Designing a minibinder against a bacterial DUF433 protein

The target is a bacterial protein containing a DUF433 domain.

Target sequence: MAPYVERNTQGTLVVAGSRVSVGSVVRAFWTGETPETICQAFPALSLEQVYGAIAYYLAHRPEVDAEIATYDTEVTRLREAARMRNADLRSRLTAAQPARP

Its site is mostly helical, running from Y71 to T94 and mixing hydrophobic side chains with many arginines, with further residues around Q10, R19 and F42. The binder is a helical protein of 78 residues.

Starting binder: SEEKEFKLYKLLDAGVEELQDIIDAGASEKDVKEFVSNFLNQLRSEGYSDKEIKEIAKEFKRNQGNFLLDFILKELNQ

Predicted complex (target, then binder):
């Protein structure tokens, strides 16, 4: 079976035995980071776990891509709500930019 | 409870991204503290205790290495 990846109780693909999502590892991989560099960014994971997550992604791209898209949609929704809560702060930052002659 | 914790991960992720945006827009230290205070109050209003936020933020920082979570942890220790 696939010992490097499992679904948690919420149905999210995670690196087995950790709370680190496969999507988080894949995003680092997309930026061109080596597995060794990724491992340093995720101290909860061994290098073997990082390679296993990448291998899983390469073998199951549609499944992992869909997972990442779902996560991104939710994060975007949460950011929109945060923008509304911080509208006054953002307005002050825009207004504080000095006028140029 | 696990559903609640997973939602907190997403909220922290969104909060960190938003914090980065205001820093990029020229936010001062006072602006950052205001943002983090507002963010923590929002999490509290959704039913997260300071202990829950601190535990998950430490784990999230360890998993992502993002220095912006230091601002959140610093404010929680105030």
């Amino acid at each position: 079976m696939a010992p490097y990846v499992e679904r948690n109780t919420q149905g999210t693909l995670v690196v087995a035995g950790s709370r680190v999502s496969v999507g988080s590892v894949v995003r680092a991989f997309w930026t061109g980071e080596t597995p060794e560099t990724i491992c340093q960014a995720f101290p909860a994971l061994s290098l073997e776990q990082v390679y296993g997550a990448i291998a899983y992604y390469l073998a199951h791209r549609p499944e992992v891509d869909a997972e990442i898209a779902t996560y991104d949609t939710e994060v975007t929704r949460l950011r929109e709500a945060a923008r509304m809560r911080n509208a006054d702060l953002r307005s002050r930052l825009t207004a504080a930019q000095p006028a140029r002659p | 409870s696990e559903e609640k914790e997973f939602k907190l991960y997403k909220l922290l992720d969104a909060g960190v991204e938003e914090l980065q945006d205001i820093i990029d827009a020229g936010a001062s230290e006072k602006d950052v503290k205001e943002f983090v205070s507002n963010f923590l109050n929002q999490l509290r209003s959704e039913g997260y205790s300071d202990k829950e936020i601190k535990e998950i933020a430490k784990e999230f920082k360890r998993n992502q290495g993002n220095f912006l979570l230091d601002f959140i942890l610093k404010e929680l220790n105030q």

All structures and binding outcomes here come from computation, and none has been measured. Each mutant is built on the current lead, initially the starting binder, and compared with it. Numbered positions always refer to the binder.

What happens with E to G at position 2, L to E at position 11 and A to M at position 25? Prediction: affinity increases, and this mutant becomes the current lead. In the first helix, binder M25 lies against target L93, which alanine only grazed, and makes a backbone hydrogen bond with target Q97. Binder E11 keeps contact with target L78, while G2 gives up a hydrogen bond to target T9. Methionine's reach may help, though no replacement is isolated.

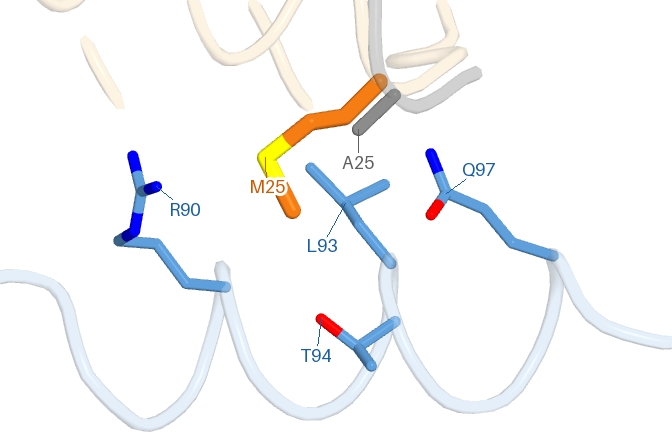
A to M at position 25 beside target R90, L93, T94 and Q97, with the old side chain gray, the new one orange and target residues blue. Throughout, dashed lines are the polar contacts of just the one model drawn; the text goes by what most predictions agree on, which may be fewer bonds.

What about E to R at position 34, K to R at position 61 and N to R at position 63? Prediction: affinity is essentially unchanged, and the lead stays. Position 34, in the second helix, trades a salt bridge with target R92 for a nearby like charge. Binder R63 leaves target V20 to hydrogen-bond with S24 and rest on F42, perhaps compensating. Position 61 stays out of contact.

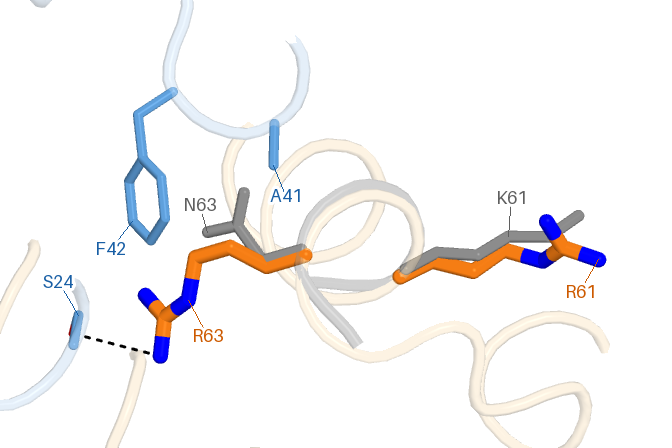
N to R at position 63 and K to R at position 61 with target S24, A41 and F42, the old binder overlaid on the new pose.

How does the binder take E to A at position 11, A to D at position 27, N to H at position 38 and N to S at position 63? Prediction: the set is computed to be strongly unfavorable and is dropped. The original residues met target L78, L93, N86 and V20, respectively. The mutant has no reliable modelled placement, so the cause is unresolved.

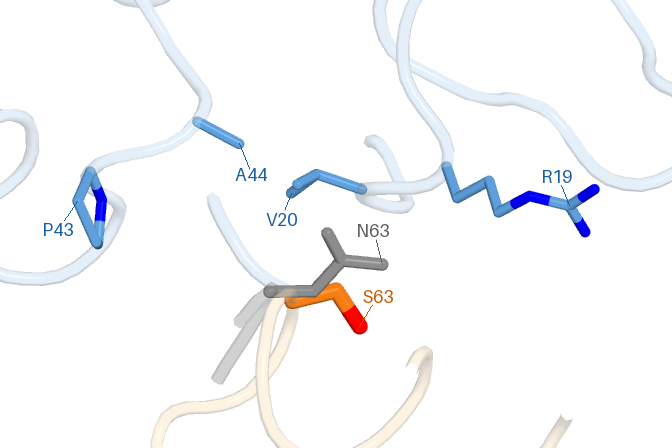
N to S at position 63 with target R19, V20, P43 and A44.

Do E to D at position 18, K to Y at position 61 and Q to M at position 64 matter? Prediction: affinity hardly moves, so none is kept. The shorter binder D18 retains salt bridges to target R79 and R90 but loses R83, suggesting some slack in this charged patch. Binder M64 touches target F42 as glutamine did, and Y61 makes no lasting contact.

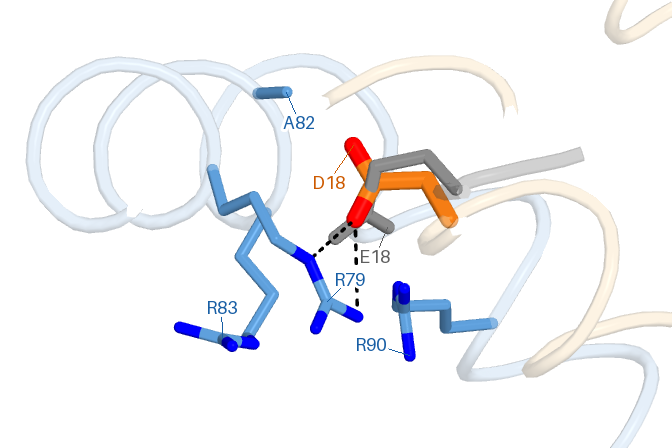
E to D at position 18 with target R79, A82, R83 and R90.

What follows from E to T at position 3, E to Q at position 11 and Q to F at position 42? Prediction: the effect on affinity is neutral, and the lead stands. Binder T3 still hydrogen-bonds to target Q10, binder Q11 still meets target L78, and the new phenylalanine rests on target R85. Each keeps its predecessor's partner.

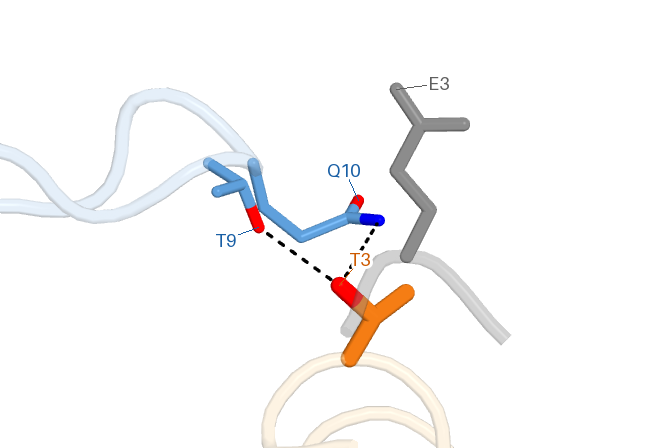
E to T at position 3 with target T9 and Q10.

And I to L at position 22, Q to Y at position 42 and R to E at position 62? Prediction: the combination is computed to be favorable and is carried forward. Binder L22 adds target R90 to its contact with L93, and binder Y42 lies against target R85. Arginine's long stem offers a packing surface, which leucine may exploit. Position 62 only brushes the target before and after.

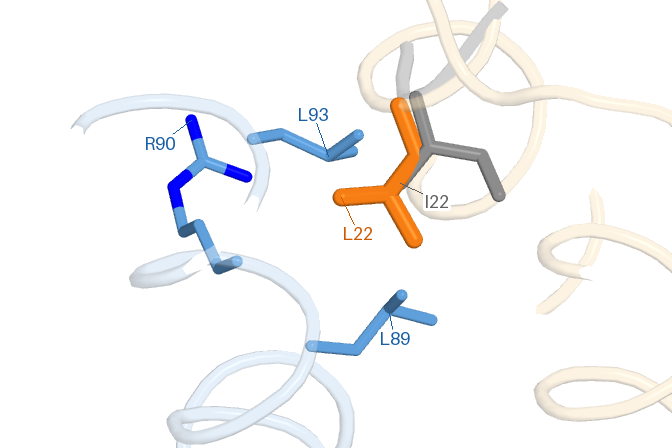
I to L at position 22 with target L89, R90 and L93.

What comes of D to E at position 13, M to L at position 25 and E to L at position 59? Prediction: affinity stays about level, and the lead is retained. Binder E13 preserves the hydrogen bond to target Y71. Binder L25 loses target T94 but holds R90 and L93. In the third helix, binder L59 still touches target R19 without the salt bridge, which therefore looks dispensable.

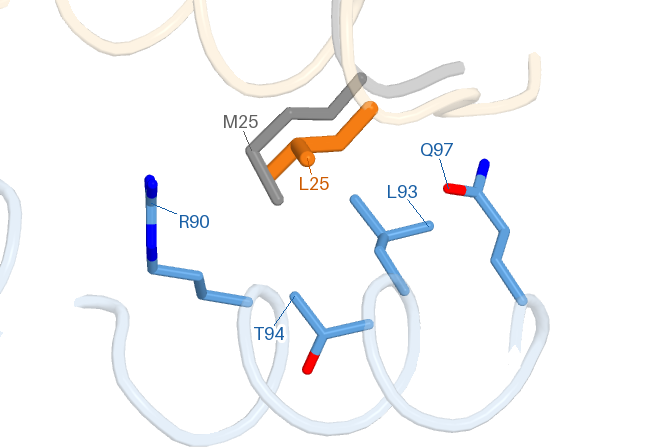
M to L at position 25 with target R90, L93, T94 and Q97.

Where do D to S at position 21, E to I at position 59 and G to K at position 65 take us? Prediction: affinity increases, giving a new lead. Binder S21 exchanges salt bridges with target R79, R83 and R90 for a hydrogen bond to R90. Binder I59 lies against target R19 without its predecessor's salt bridge, and K65 remains out of contact. Nearby, binder N63 gains hydrogen bonds to target S21. These might outweigh the lost charge pairs, but the contacts do not settle it.

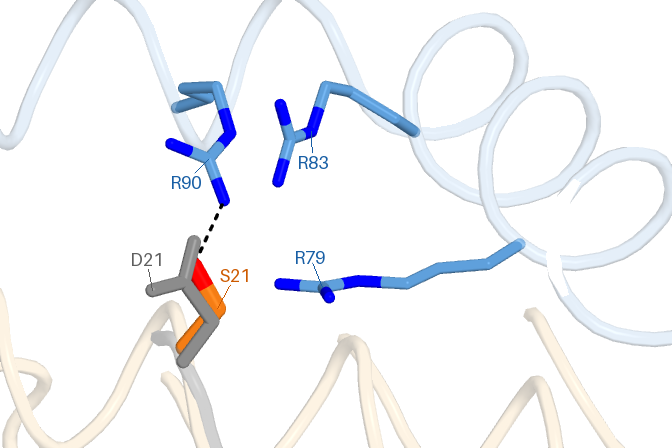
D to S at position 21 with target R79, R83 and R90.

What of K to I at position 10, E to D at position 11 and E to S at position 62? Prediction: affinity decreases, and the mutant is set aside. Binder I10 keeps target Y71, E74 and V75 and adds L78, which binder D11 also touches. Binder S62 loses the contact with target R19 that glutamate has by now acquired. That loss could matter, as could removing a positive charge near target E74.

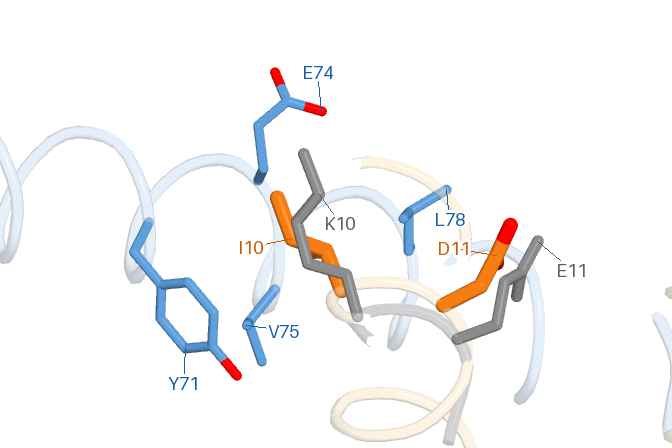
K to I at position 10 and E to D at position 11 with target Y71, E74, V75 and L78.

How do Y to M at position 9 and E to Y at position 34 fare? Prediction: the pair is computed to be unfavorable and is not kept. Binder M9 only skims target Y71, where tyrosine packed, and binder Y34 forfeits the salt bridge to target R92. Since an earlier mutant tolerated losing that bridge, the missing ring at position 9 is a plausible contributor.

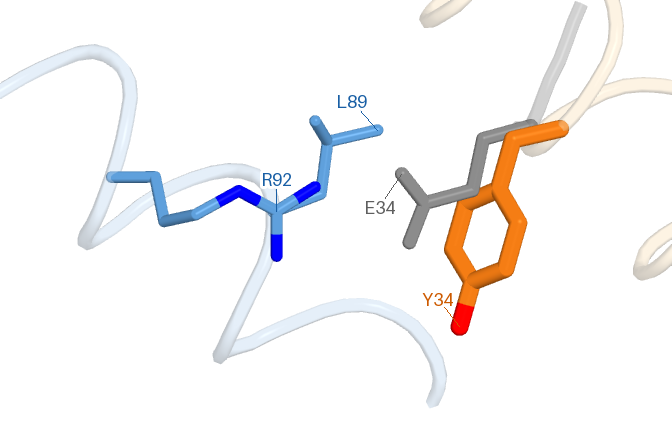
E to Y at position 34 with target L89 and R92.

What if we make F to L at position 6 and D to Y at position 31? Prediction: affinity decreases sharply, so the lead stays. Binder F6 had rested on target Q10 and Y71, and binder D31 on target L89. No trustworthy complex emerges for the mutant. A bulky ring may crowd position 31, but that is conjecture.

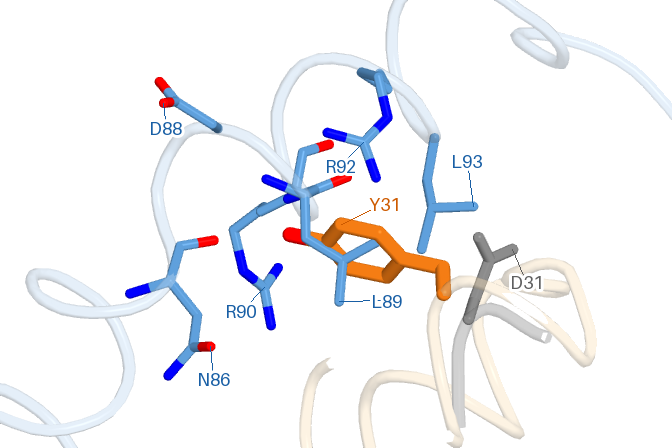
D to Y at position 31, overlaid on the earlier design's pose, with target N86, D88, L89, R90, R92 and L93.

And K to N at position 10 with E to M at position 34? Prediction: this is computed to be very unfavorable and is discarded. The mutant's placement is too uncertain to read. Asparagine lacks the long stem that lysine laid across target Y71, E74 and V75, and methionine cannot form a salt bridge with target R92, so the losses may compound.

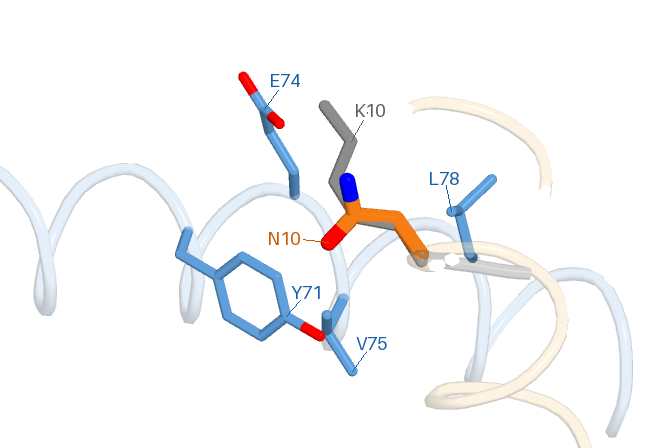
K to N at position 10, overlaid on the earlier design's pose, with target Y71, E74, V75 and L78.

What results from F to K at position 6, K to Q at position 7, D to H at position 13 and I to Q at position 56? Prediction: affinity increases, and all four enter the lead. Binder Q7 swaps contact with target L78 for a hydrogen bond to E74. Binder H13 keeps the hydrogen bond to target Y71 and packs with Y71 and V75, a setting that may suit a polar ring. Binder K6 and Q56 merely graze the region of target Q10, so phenylalanine at position 6 appears unnecessary.

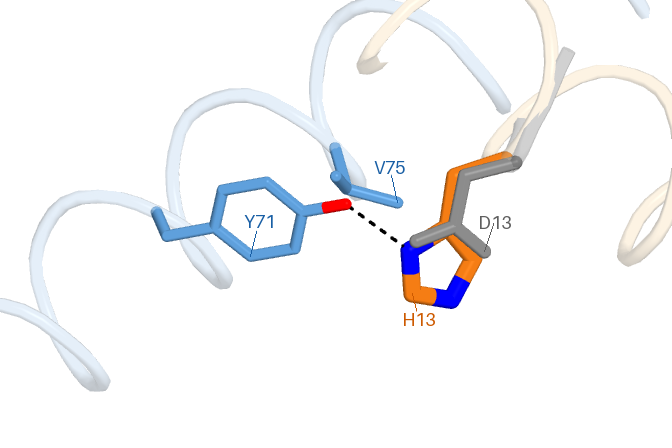
D to H at position 13 with target Y71 and V75.

What do K to E at position 58 and L to A at position 68 do? Prediction: they are computed to be favorable and join the lead. Neither original residue had a lasting target contact; binder E58 now just reaches target R19, and A68 stays clear. Elsewhere, binder D31 gains a salt bridge to target R92, binder L22 and E34 meet target L89, and binder Q7 loses its hydrogen bond. Better charge matching or a subtle repositioning is possible, but direct contacts explain little.

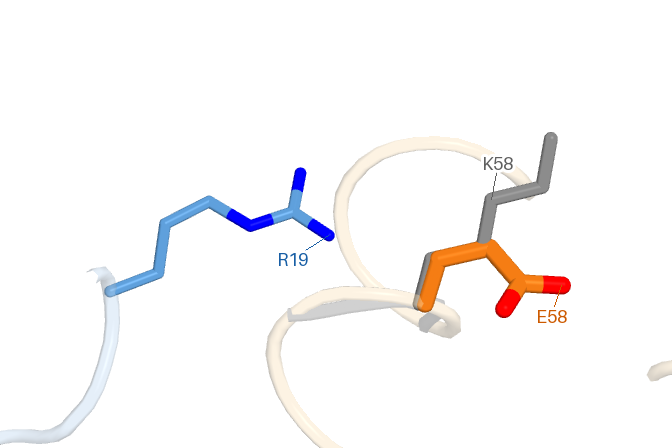
K to E at position 58 with target R19.

How about Q to E at position 7, F to Y at position 35 and Y to H at position 42? Prediction: affinity is much the same, and the lead holds. Binder Y35 keeps the packing with target N86, and binder H42 adds a hydrogen bond while still lying against target R85. Binder E7, where glutamine had only faint contact, puts a like charge near target E74, possibly offsetting any gain.

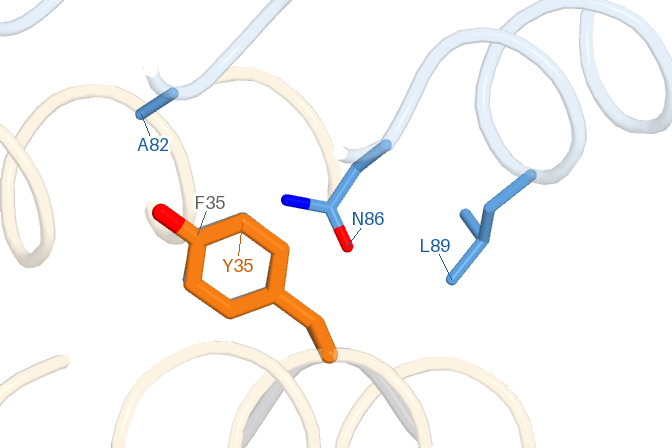
F to Y at position 35 with target A82, N86 and L89.

What is the effect of K to L at position 10, A to G at position 14 and F to Y at position 60? Prediction: affinity shows no clear change, so these are left behind. Binder L10 holds target Y71 and E74 but loses V75, binder G14 largely gives up target L78 and R79, and position 60 remains out of contact. Positive charge at position 10 thus seems optional.

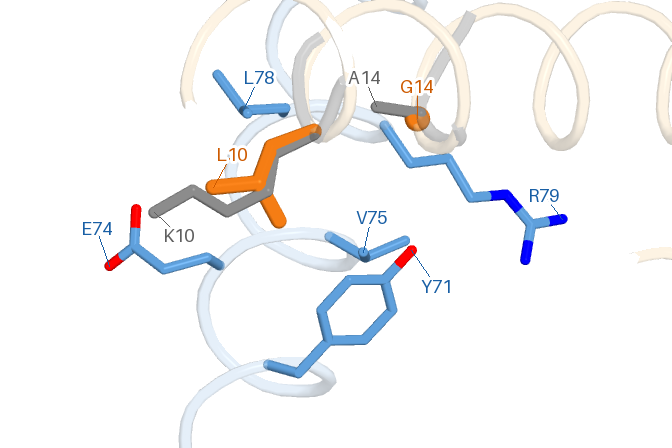
K to L at position 10 and A to G at position 14 with target Y71, E74, V75, L78 and R79.

What happens with E to N at position 17, L to D at position 22 and Y to D at position 42? Prediction: affinity decreases, and the lead is kept. Binder N17 still touches target R79, while binder D22 and D42 gain salt bridges to target R90 and R85. However, D22 puts a charge against target L89 and L93, and binder N38 loses its hydrogen bond to target N86. Shedding water from those acids may cost more than the bridges repay.

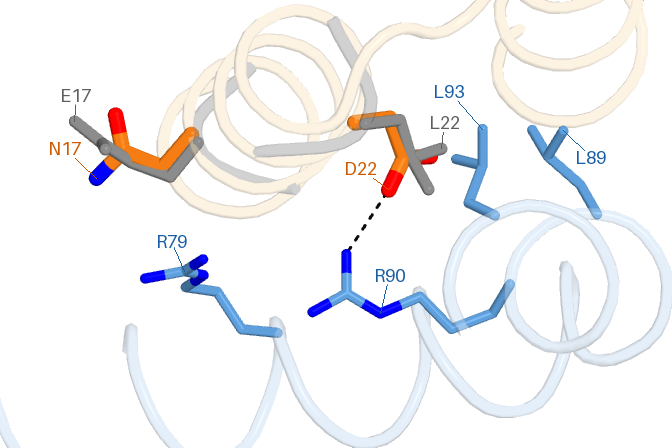
L to D at position 22 and E to N at position 17 with target R79, L89, R90 and L93.

The best design overall is the lead that acquired E58 and A68. Its predicted affinity is far above the starting binder's, and its interface is modelled with confidence.

Final binder: SGEKEKQLYKELHAGVEELQSLIDMGASEKDVKEFVSNFLNYLRSEGYSDKEIKEQAEIFKENQKNFALDFILKELNQ

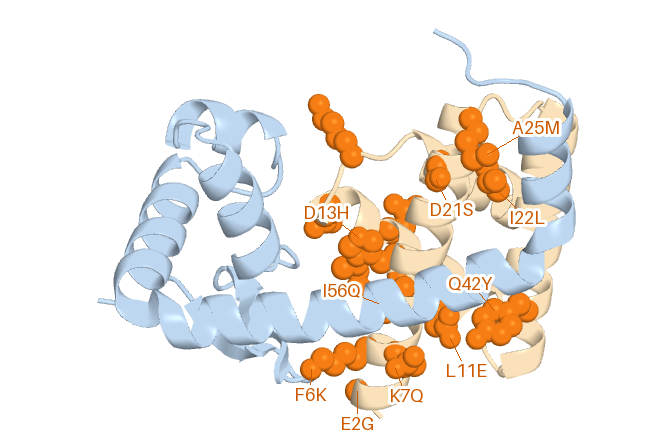
The final complex, with the target pale blue, the binder pale orange and side chains that differ from the start as orange spheres.

So what does this target want? The predictions favor hydrophobic side chains at positions 22 and 25, against target L93 and the stem of R90. Around target Y71, they favor tyrosine at position 9, lysine or leucine at position 10 and a hydrogen-bonding residue at position 13. Acids suit position 18, among target R79, R83 and R90, and positions 31 and 34, beside R92, while serine suffices at position 21. Rings fit positions 35 and 42, against target N86 and R85, with asparagine at position 38 hydrogen-bonding to N86. Near target R19 and S21, the favored binder has I59, E62 and N63.

The predictions argue against meeting every arginine with an acid, particularly at positions 22 and 42, and against asparagine at position 10 or tyrosine at position 31. Because every mutant combines replacements, these preferences remain inferences.